Designing a minibinder for a heavy metal-responsive transcriptional regulator

The target was a heavy metal-responsive transcriptional regulator from Cyanophyceae, with this sequence: MLLVGEVCKQLNINSQTIYYYERIGLIPSLQRNQSGYRIFDSEDIKILKFILKVKSLGLTLEEIKQLLELKQGRSLTCQAVYNHLKQKIDTINKKINQLESIKQELIPLLQECQTKIDTTNPNHQCEVL

The starting design was a minibinder of 94 residues: GSAEYKRLMNEPFDELMAKAMEGLEVSPELIRRLARGFVAGQRRAARLRRNPRSEADRMELFDLEEALDIMESAAQKQGVDLEAAARRVAHELQ

Computed backbone of the complex, before any changes:
């Protein structure tokens, strides 16, 4: 059984994150000791570690809720995890391609601007954009 | 009633936490809402301290003091001095 302060130190998170996760139902209502302080049992810590792991992989809180529902219903199979991770990787690849495309459009504009710096009056307004 | 101060605190707190997790800036409007909720909570806490009659009242005060500390800490991480903001809006909650 750990207090919130001990959990925050071990997992390198702040107490407002734990408070928020409890408020929105991402973790269950925590047990309290006789003094009224929240305490974590081993199952609470496992749930929190799972949340932090998948959050670090770029999943949204809504996506994390969906995975937790599957886990609680014992439907979080390797196939289900594979499908979620594959979809996330595909989304990331689309963003990488979009950023690469933007970069390729910027390069010729940068080169045009550089040429005008070298050959024009520095007081002229730039018309490259 | 006694549930209104919780709504005034929780709604802007939830928005603050969502924006912080996305790396978004805190708007002046959100700061004002945080401050109003903070003042409402402080006033409820003061009332509970003066007359703590039941175990439920003691538990309410304990939770409320924690929530106020949590709100202030969350605001501070976003560069907001919540005590100062609360003083500016305190008269609005007469």
């Amino acid at each position: 059984m750990l207090l919130v302060g001990e959990v925050c130190k071990q997992l390198n998170i702040n107490s407002q994150t734990i408070y928020y996760y409890e408020r929105i139902g991402l973790i269950p209502s925590l047990q309290r000791n006789q003094s009224g302080y929240r305490i974590f049992d081993s199952e609470d810590i496992k749930i929190l570690k799972f949340i932090l792991k998948v959050k670090s992989l770029g999943l949204t809180l809504e996506e994390i809720k969906q995975l937790l529902e599957l886990k609680q219903g014992r439907s979080l199979t390797c196939q289900a995890v594979y499908n979620h991770l594959k979809q996330k990787i595909d989304t990331i690849n689309k963003k990488i391609n979009q950023l690469e495309s933007i970069k390729q459009e910027l390069i010729p504009l940068l080169q045009e601007c550089q040429t005008k710096i070298d050959t024009t009056n520095p007081n002229h307004q730039c018309e490259v954009l | 009633g006694s549930a209104e101060y919780k709504r005034l605190m929780n709604e802007p707190f939830d928005e603050l936490m969502a924006k912080a997790m996305e790396g978004l800036e805190v708007s002046p409007e959100l700061i004002r809402r945080l401050a109003r909720g903070f003042v409402a909570g402080q006033r409820r806490a003061a009332r509970l301290r003066r007359n703590p009659r039941s175990e439920a009242d003691r538990m309410e005060l304990f939770d409320l003091e924690e929530a106020l500390d949590i709100m202030e800490s969350a605001a501070q991480k976003q560069g907001v001095d919540l005590e100062a903001a609360a003083r500016r809006v305190a008269h609005e909650l007469q």

The site centred on a target helix bearing Q16, Y19, Y20, Y21 and R23. Binder helix 1 laid F13, M17 and M21 against its tyrosines, while D14 formed a salt bridge with target R23. From binder helix 3, I70 met the same target helix, F62 rested on a target loop at G36 and Y37, and D63 and E66 paired with target R32 and R38, respectively.

Every structure and binding effect described here was computed rather than measured. Each candidate was made from, and compared with, the best design so far, called the parent.

1. In the presence of I70L, predicted binding to the target appeared diminished. Isoleucine and leucine both packed from helix 3 against target S15, Q16 and Y19, so the contacts did not explain the loss. The two side chains branch at different carbons, and leucine may have fitted this surface less closely. I70 was retained.

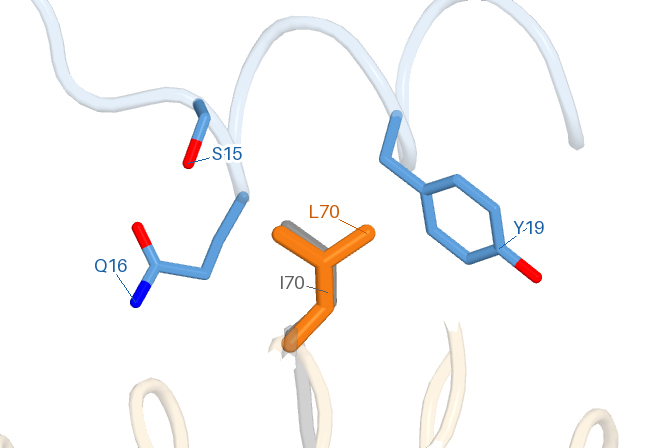
I70L beside target S15, Q16 and Y19, with the old side chain in gray, the new one in orange and target residues in blue. In every panel, a dashed line is a polar contact in that particular model; the description keeps to bonds found in a majority of the models.

2. With E66D, the modelled interaction was essentially undisturbed. Aspartate, one methylene shorter than glutamate, still formed the salt bridge from helix 3 to target R38. This suggested that the pairing could tolerate a shorter reach when the charge was preserved. The parent stayed as it was.

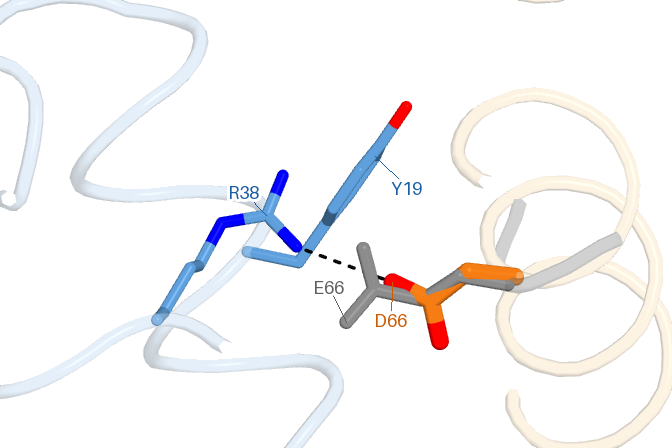
E66D shown with target Y19 and R38.

3. For M17Q, A18G and E66Q in the binder, the computed verdict was greatly worsened binding. In the parent, M17 lay against target Q16 and Y20, A18 grazed Y20, and E66 paired with target R38. The candidate could not be placed reliably on the target. Lost hydrophobic packing, a more flexible helix 1 or the missing charge could each have contributed, and all three changes were dropped.

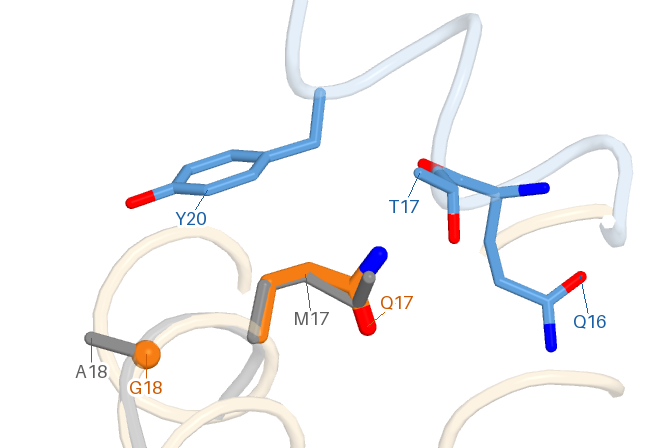
M17Q and A18G laid onto the parent's pose, near target Q16, T17 and Y20.

4. Scoring K77Q suggested better binding to the target. Lysine in helix 3 had simply rested against target loop residue N14, whereas glutamine made a hydrogen bond to it. A neutral amide can both donate and accept hydrogen bonds, which probably suited this polar edge of the site. The candidate became the parent.

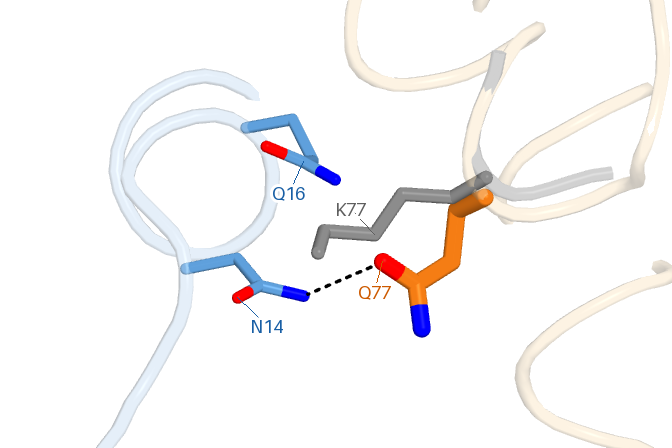
K77Q beside target N14 and Q16.

5. Versus the parent, the candidate with F13I and M17Y was predicted to bind far worse. On helix 1, F13 had covered target Y19, Y20 and R23, and M17 had met Q16 and Y20. No dependable bound arrangement emerged. Removing one ring and adding another a turn away may have spoiled the fit around target Y20, and neither change was kept.

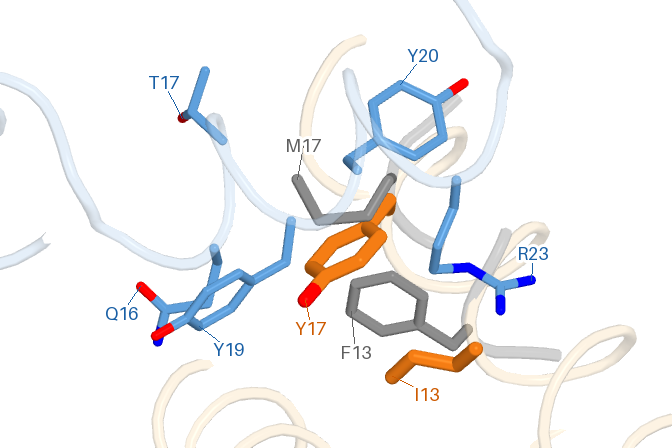
M17Y and F13I with target Q16, T17, Y19, Y20 and R23.

6. The variant with A18G and M59I looked, in the model, like neither a better nor a worse binder than the parent. Glycine grazed target Y20 as alanine had. M59 in helix 3 only brushed target G36 in this parent, and isoleucine found no lasting partner, so both positions seemed peripheral. Although binder N10 gained a hydrogen bond to target R23, the changes were not carried forward.

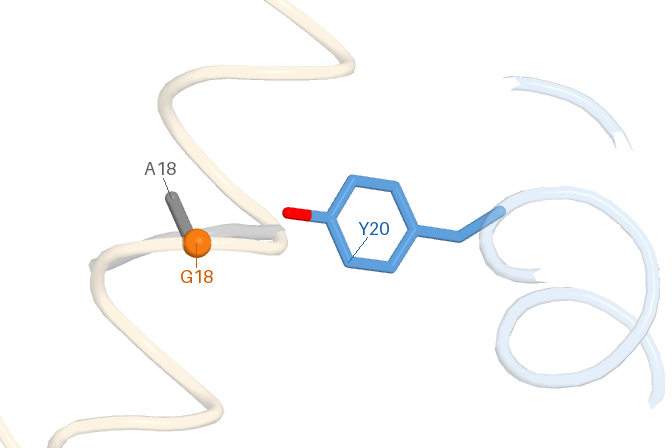
A18G next to target Y20.

7. In the presence of N10E, D63Q and S73N, predicted binding appeared sharply diminished. Binder N10 had rested on target R23, D63 had paired with target R32, and S73 had lightly touched target Q16. The candidate's placement was uncertain. Neutralizing D63 was a plausible cause, but its effect could not be separated from the others. The parent was retained.

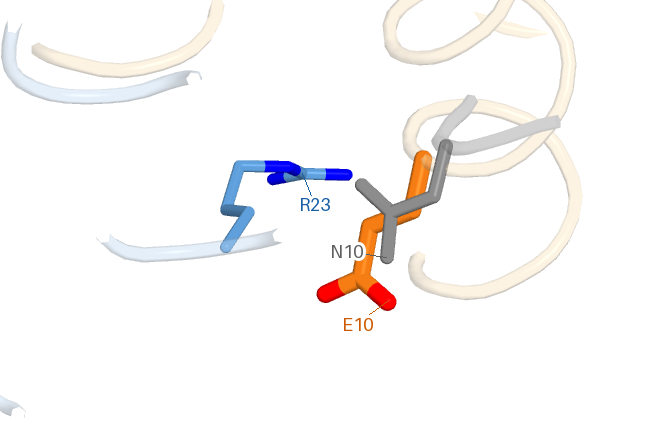
N10E next to target R23.

8. Due to M17V and A67F, the modelled interaction was undermined. Valine kept methionine's contact with target Y20 but lost Q16, while phenylalanine packed on target Y19, which alanine had scarcely reached. Binder F13 also gained target Q16, and binder I70 lost target S15. The added ring may have shifted the packing, or the shorter valine may have underfilled its space. Both changes were discarded.

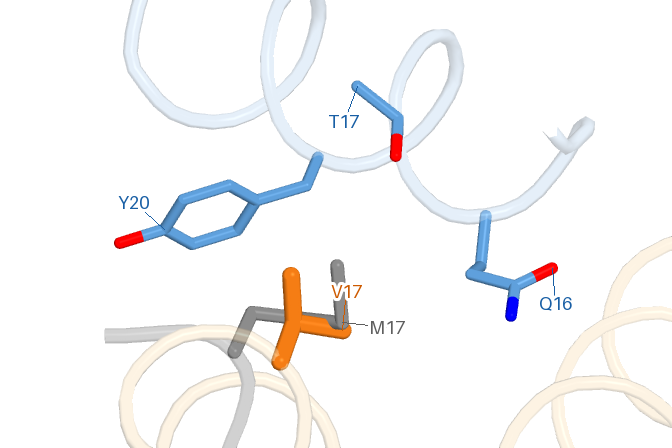
M17V with target Q16, T17 and Y20.

9. For F62E and A74M in helix 3, the computed verdict was much worsened binding. F62 had lain on target G36 and Y37, and A74 against target Q16; afterwards no convincing complex was found. Glycine leaves backbone exposed for a ring to cover, a role that a carboxylate fills poorly, although crowding by the larger methionine was also possible. The parent stood.

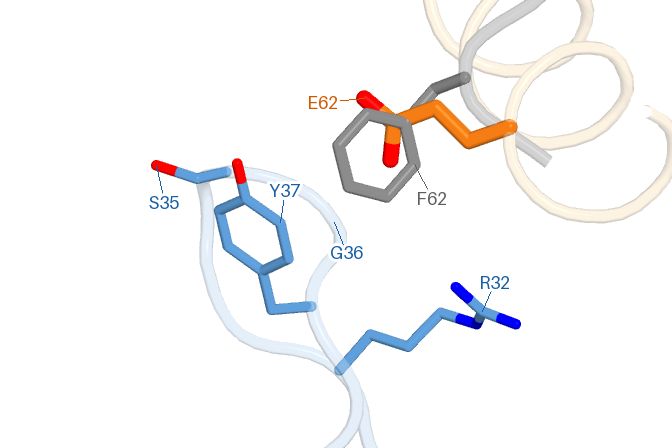
F62E beside target R32, S35, G36 and Y37.

10. Scoring M21F, E25P and I70M suggested better binding to the target. In this parent, M21 touched target Y21, K55 and L61; phenylalanine kept these and reached T60 and I64. Binder loop position 25 made no steady contact either way, and M70 kept isoleucine's partners. Binder E66 gained packing on target Y19, while A74 lost target Q16 and Q77 lost its hydrogen bond to target N14. The ring may have filled a largely hydrophobic patch better, but the changes were tested together, and all three entered the new parent.

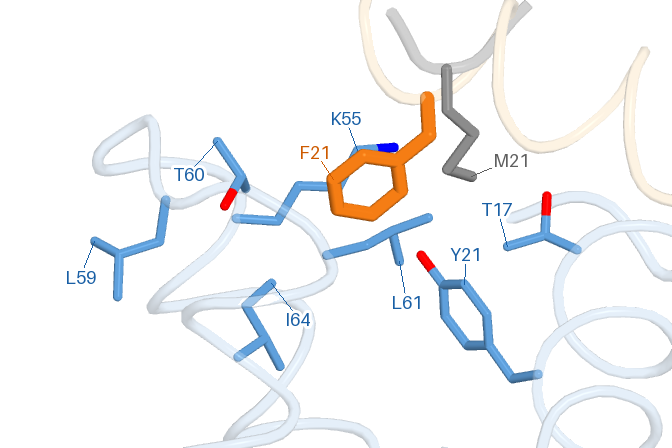
M21F among target T17, Y21, K55, L59, T60, L61 and I64.

11. Versus the parent, the candidate with L24E and S73A was predicted to bind better. Binder loop position 24 had no steady target partner before or after, and alanine packed on target Q16 as serine had, so the contacts left the gain unexplained. Alanine's preference for helices, or a more polar loop surface, might have helped. This candidate became the parent.

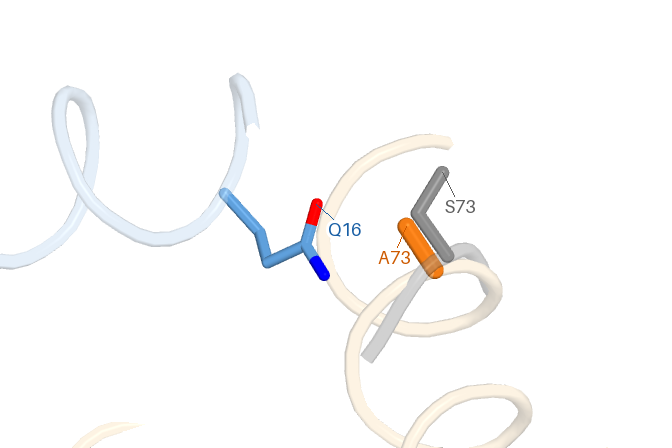
S73A next to target Q16.

12. The variant with M9I, D14N and E66N looked, by prediction, like a far worse binder than the parent. M9 had made no lasting contact, but D14 and E66 had formed salt bridges with target R23 and R38 and packed on its Y20 and Y19. No trustworthy pose remained. Replacing both acids with neutral amides was the likeliest explanation, and the candidate was set aside.

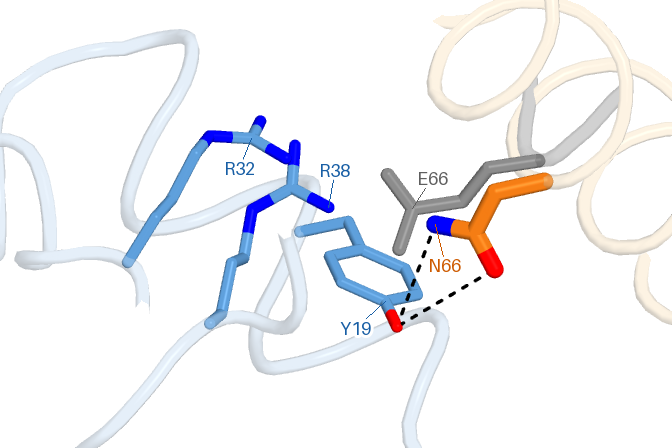
E66N with target Y19, R32 and R38.

13. In the presence of D14K, A18L and F21M, predicted binding appeared greatly diminished, and the bound position was unresolved. Lysine put a positive charge where aspartate had paired with target R23. Leucine added bulk where alanine had grazed target Y20 and L61, and methionine replaced the ring that had reached target T60 and I64. Repulsion, crowding and lost packing were all possible, and none of these helix 1 changes was kept.

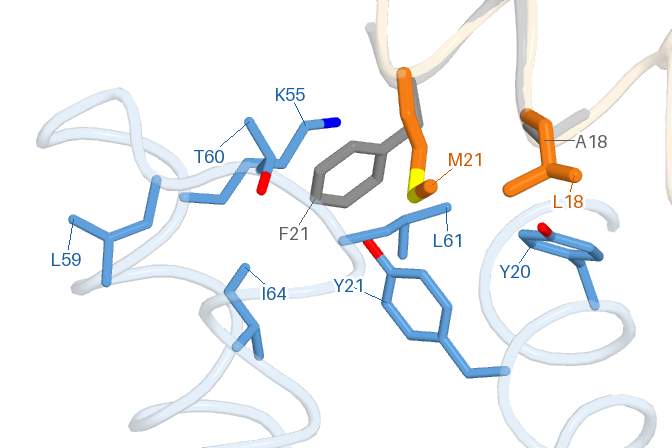
F21M and A18L laid onto the parent's pose, with target Y20, Y21, K55, L59, T60, L61 and I64.

14. With A18G alone, the modelled interaction was largely undisturbed. Both residues only skimmed target Y20 and L61, so the methyl group apparently contributed little. This hinted that M17Q, E66Q or both had caused the loss in candidate 3, although that had a different parent. A18 was retained.

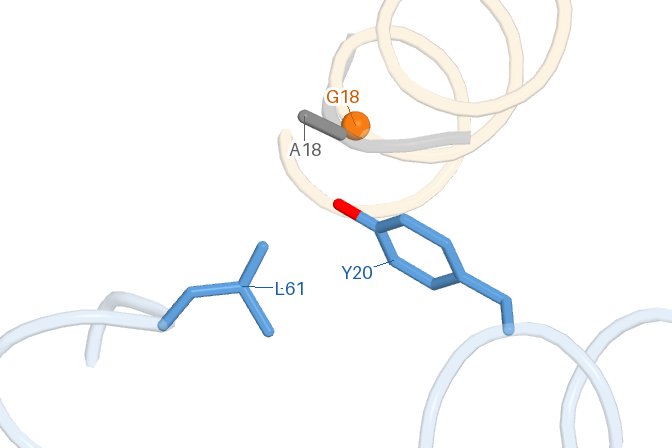
A18G beside target Y20 and L61.

15. For M17L, Q42R and M70A in the binder, the computed verdict was severely worsened binding. M17 had packed on target Q16, T17 and Y20, and M70 on target S15, Q16 and Y19, while Q42 in helix 2 had no steady partner. The candidate lacked a reliable pose, perhaps because branched leucine and small alanine could not replace two long, flexible side chains. The parent was kept.

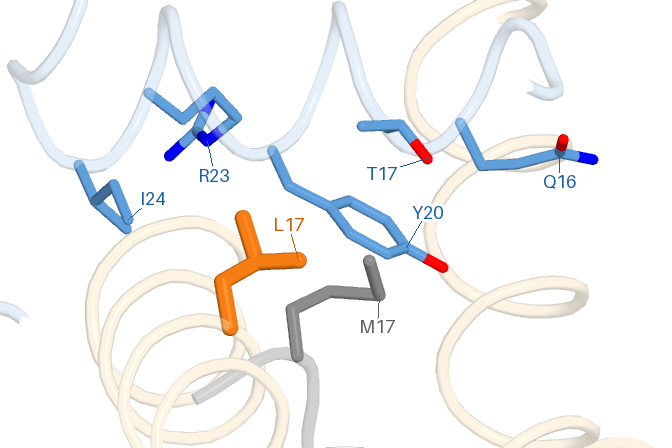
M17L with target Q16, T17, Y20, R23 and I24.

16. Scoring F21V suggested poorer binding to the target. Valine still touched target K55 and L61 but no longer reached Y21, T60 or I64, and binder E22 lost its packing on target T60. This single change supported the inference that the patch needed a side chain that was large as well as hydrophobic. F21 stayed.

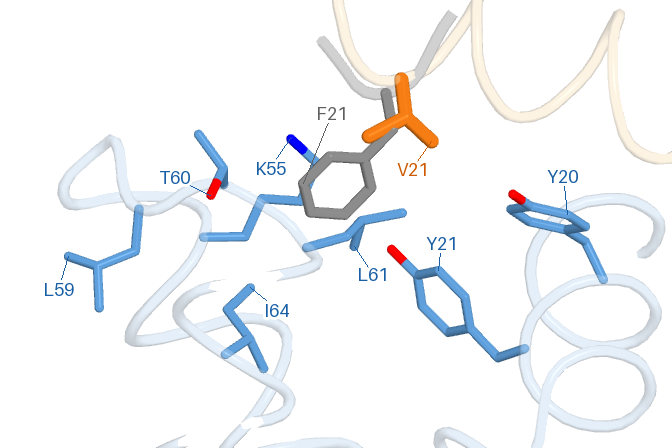
F21V among target Y20, Y21, K55, L59, T60, L61 and I64.

17. Versus the parent, the candidate with D14N and M70A was predicted to bind far worse. Asparagine stayed against target Y20 but lost the salt bridge to R23. Alanine kept target Y19 but gave up S15 and Q16, and binder E66 also lost its packing on target Y19. The missing charge and the reduced packing may both have mattered, and neither change was adopted.

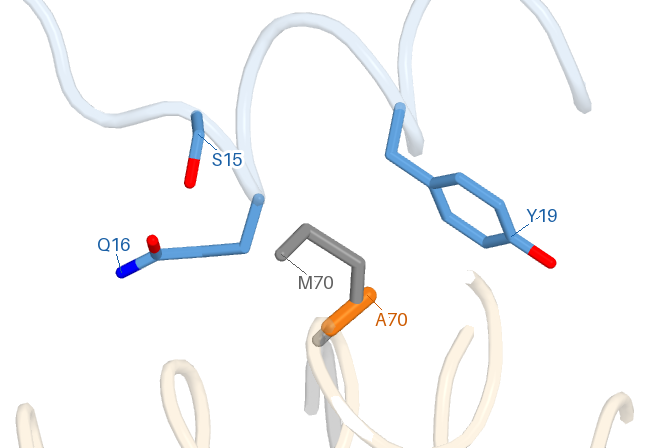
M70A beside target S15, Q16 and Y19.

18. The variant with F21K, E66D and M70D looked, in the model, like a far worse binder than the parent. F21 had filled the patch around target L61, E66 had met target Y19 and R38, and M70 had covered target S15, Q16 and Y19. No credible placement was found. Because E66D had been tolerated in the starting design, the new charges at two packing positions were the likelier cause. The candidate was dropped.

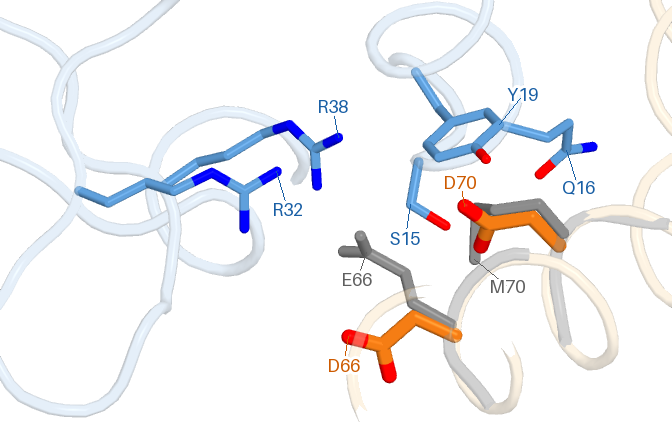
E66D and M70D laid onto the parent's pose, near target S15, Q16, Y19, R32 and R38.

Candidate 11 was the best design overall and was predicted to bind far better than the start, with a confidently modelled interface. It carried M21F, L24E, E25P, I70M, S73A and K77Q.

Its sequence was: GSAEYKRLMNEPFDELMAKAFEGEPVSPELIRRLARGFVAGQRRAARLRRNPRSEADRMELFDLEEALDMMEAAAQQQGVDLEAAARRVAHELQ

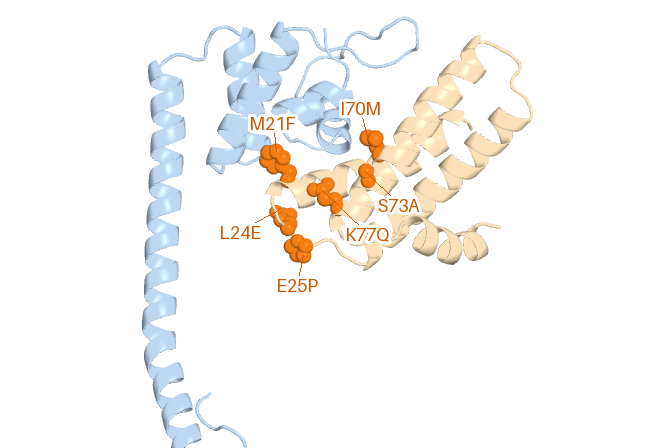
The whole final complex, with the target in pale blue, the binder in pale orange and the side chains that differ from the start as orange spheres.

Against this target, the predictions favored hydrophobic packing flanked by acidic residues. On binder helix 1, this meant aromatic F13 and flexible M17 around target Y20, and a large ring at position 21 reaching target Y21, L61 and I64. On helix 3, it meant F62 over target G36 and Y37, and M70 across target S15, Q16 and Y19. Acids at binder positions 14, 63 and 66 matched target R23, R32 and R38.

At the margins, the favored design placed small A73 and the amide of Q77 against target Q16, which had replaced target N14 as the glutamine's hydrogen-bond partner. Binder N10 and E22 made hydrogen bonds to target R23 and the backbone of target L61, respectively.

The predictions argued directly against valine at binder position 21 and leucine at 70. From combined changes only, they also argued against neutralizing or reversing the acids, replacing F13 or M17, shrinking M70 to alanine, and putting charge at positions 21, 62 or 70.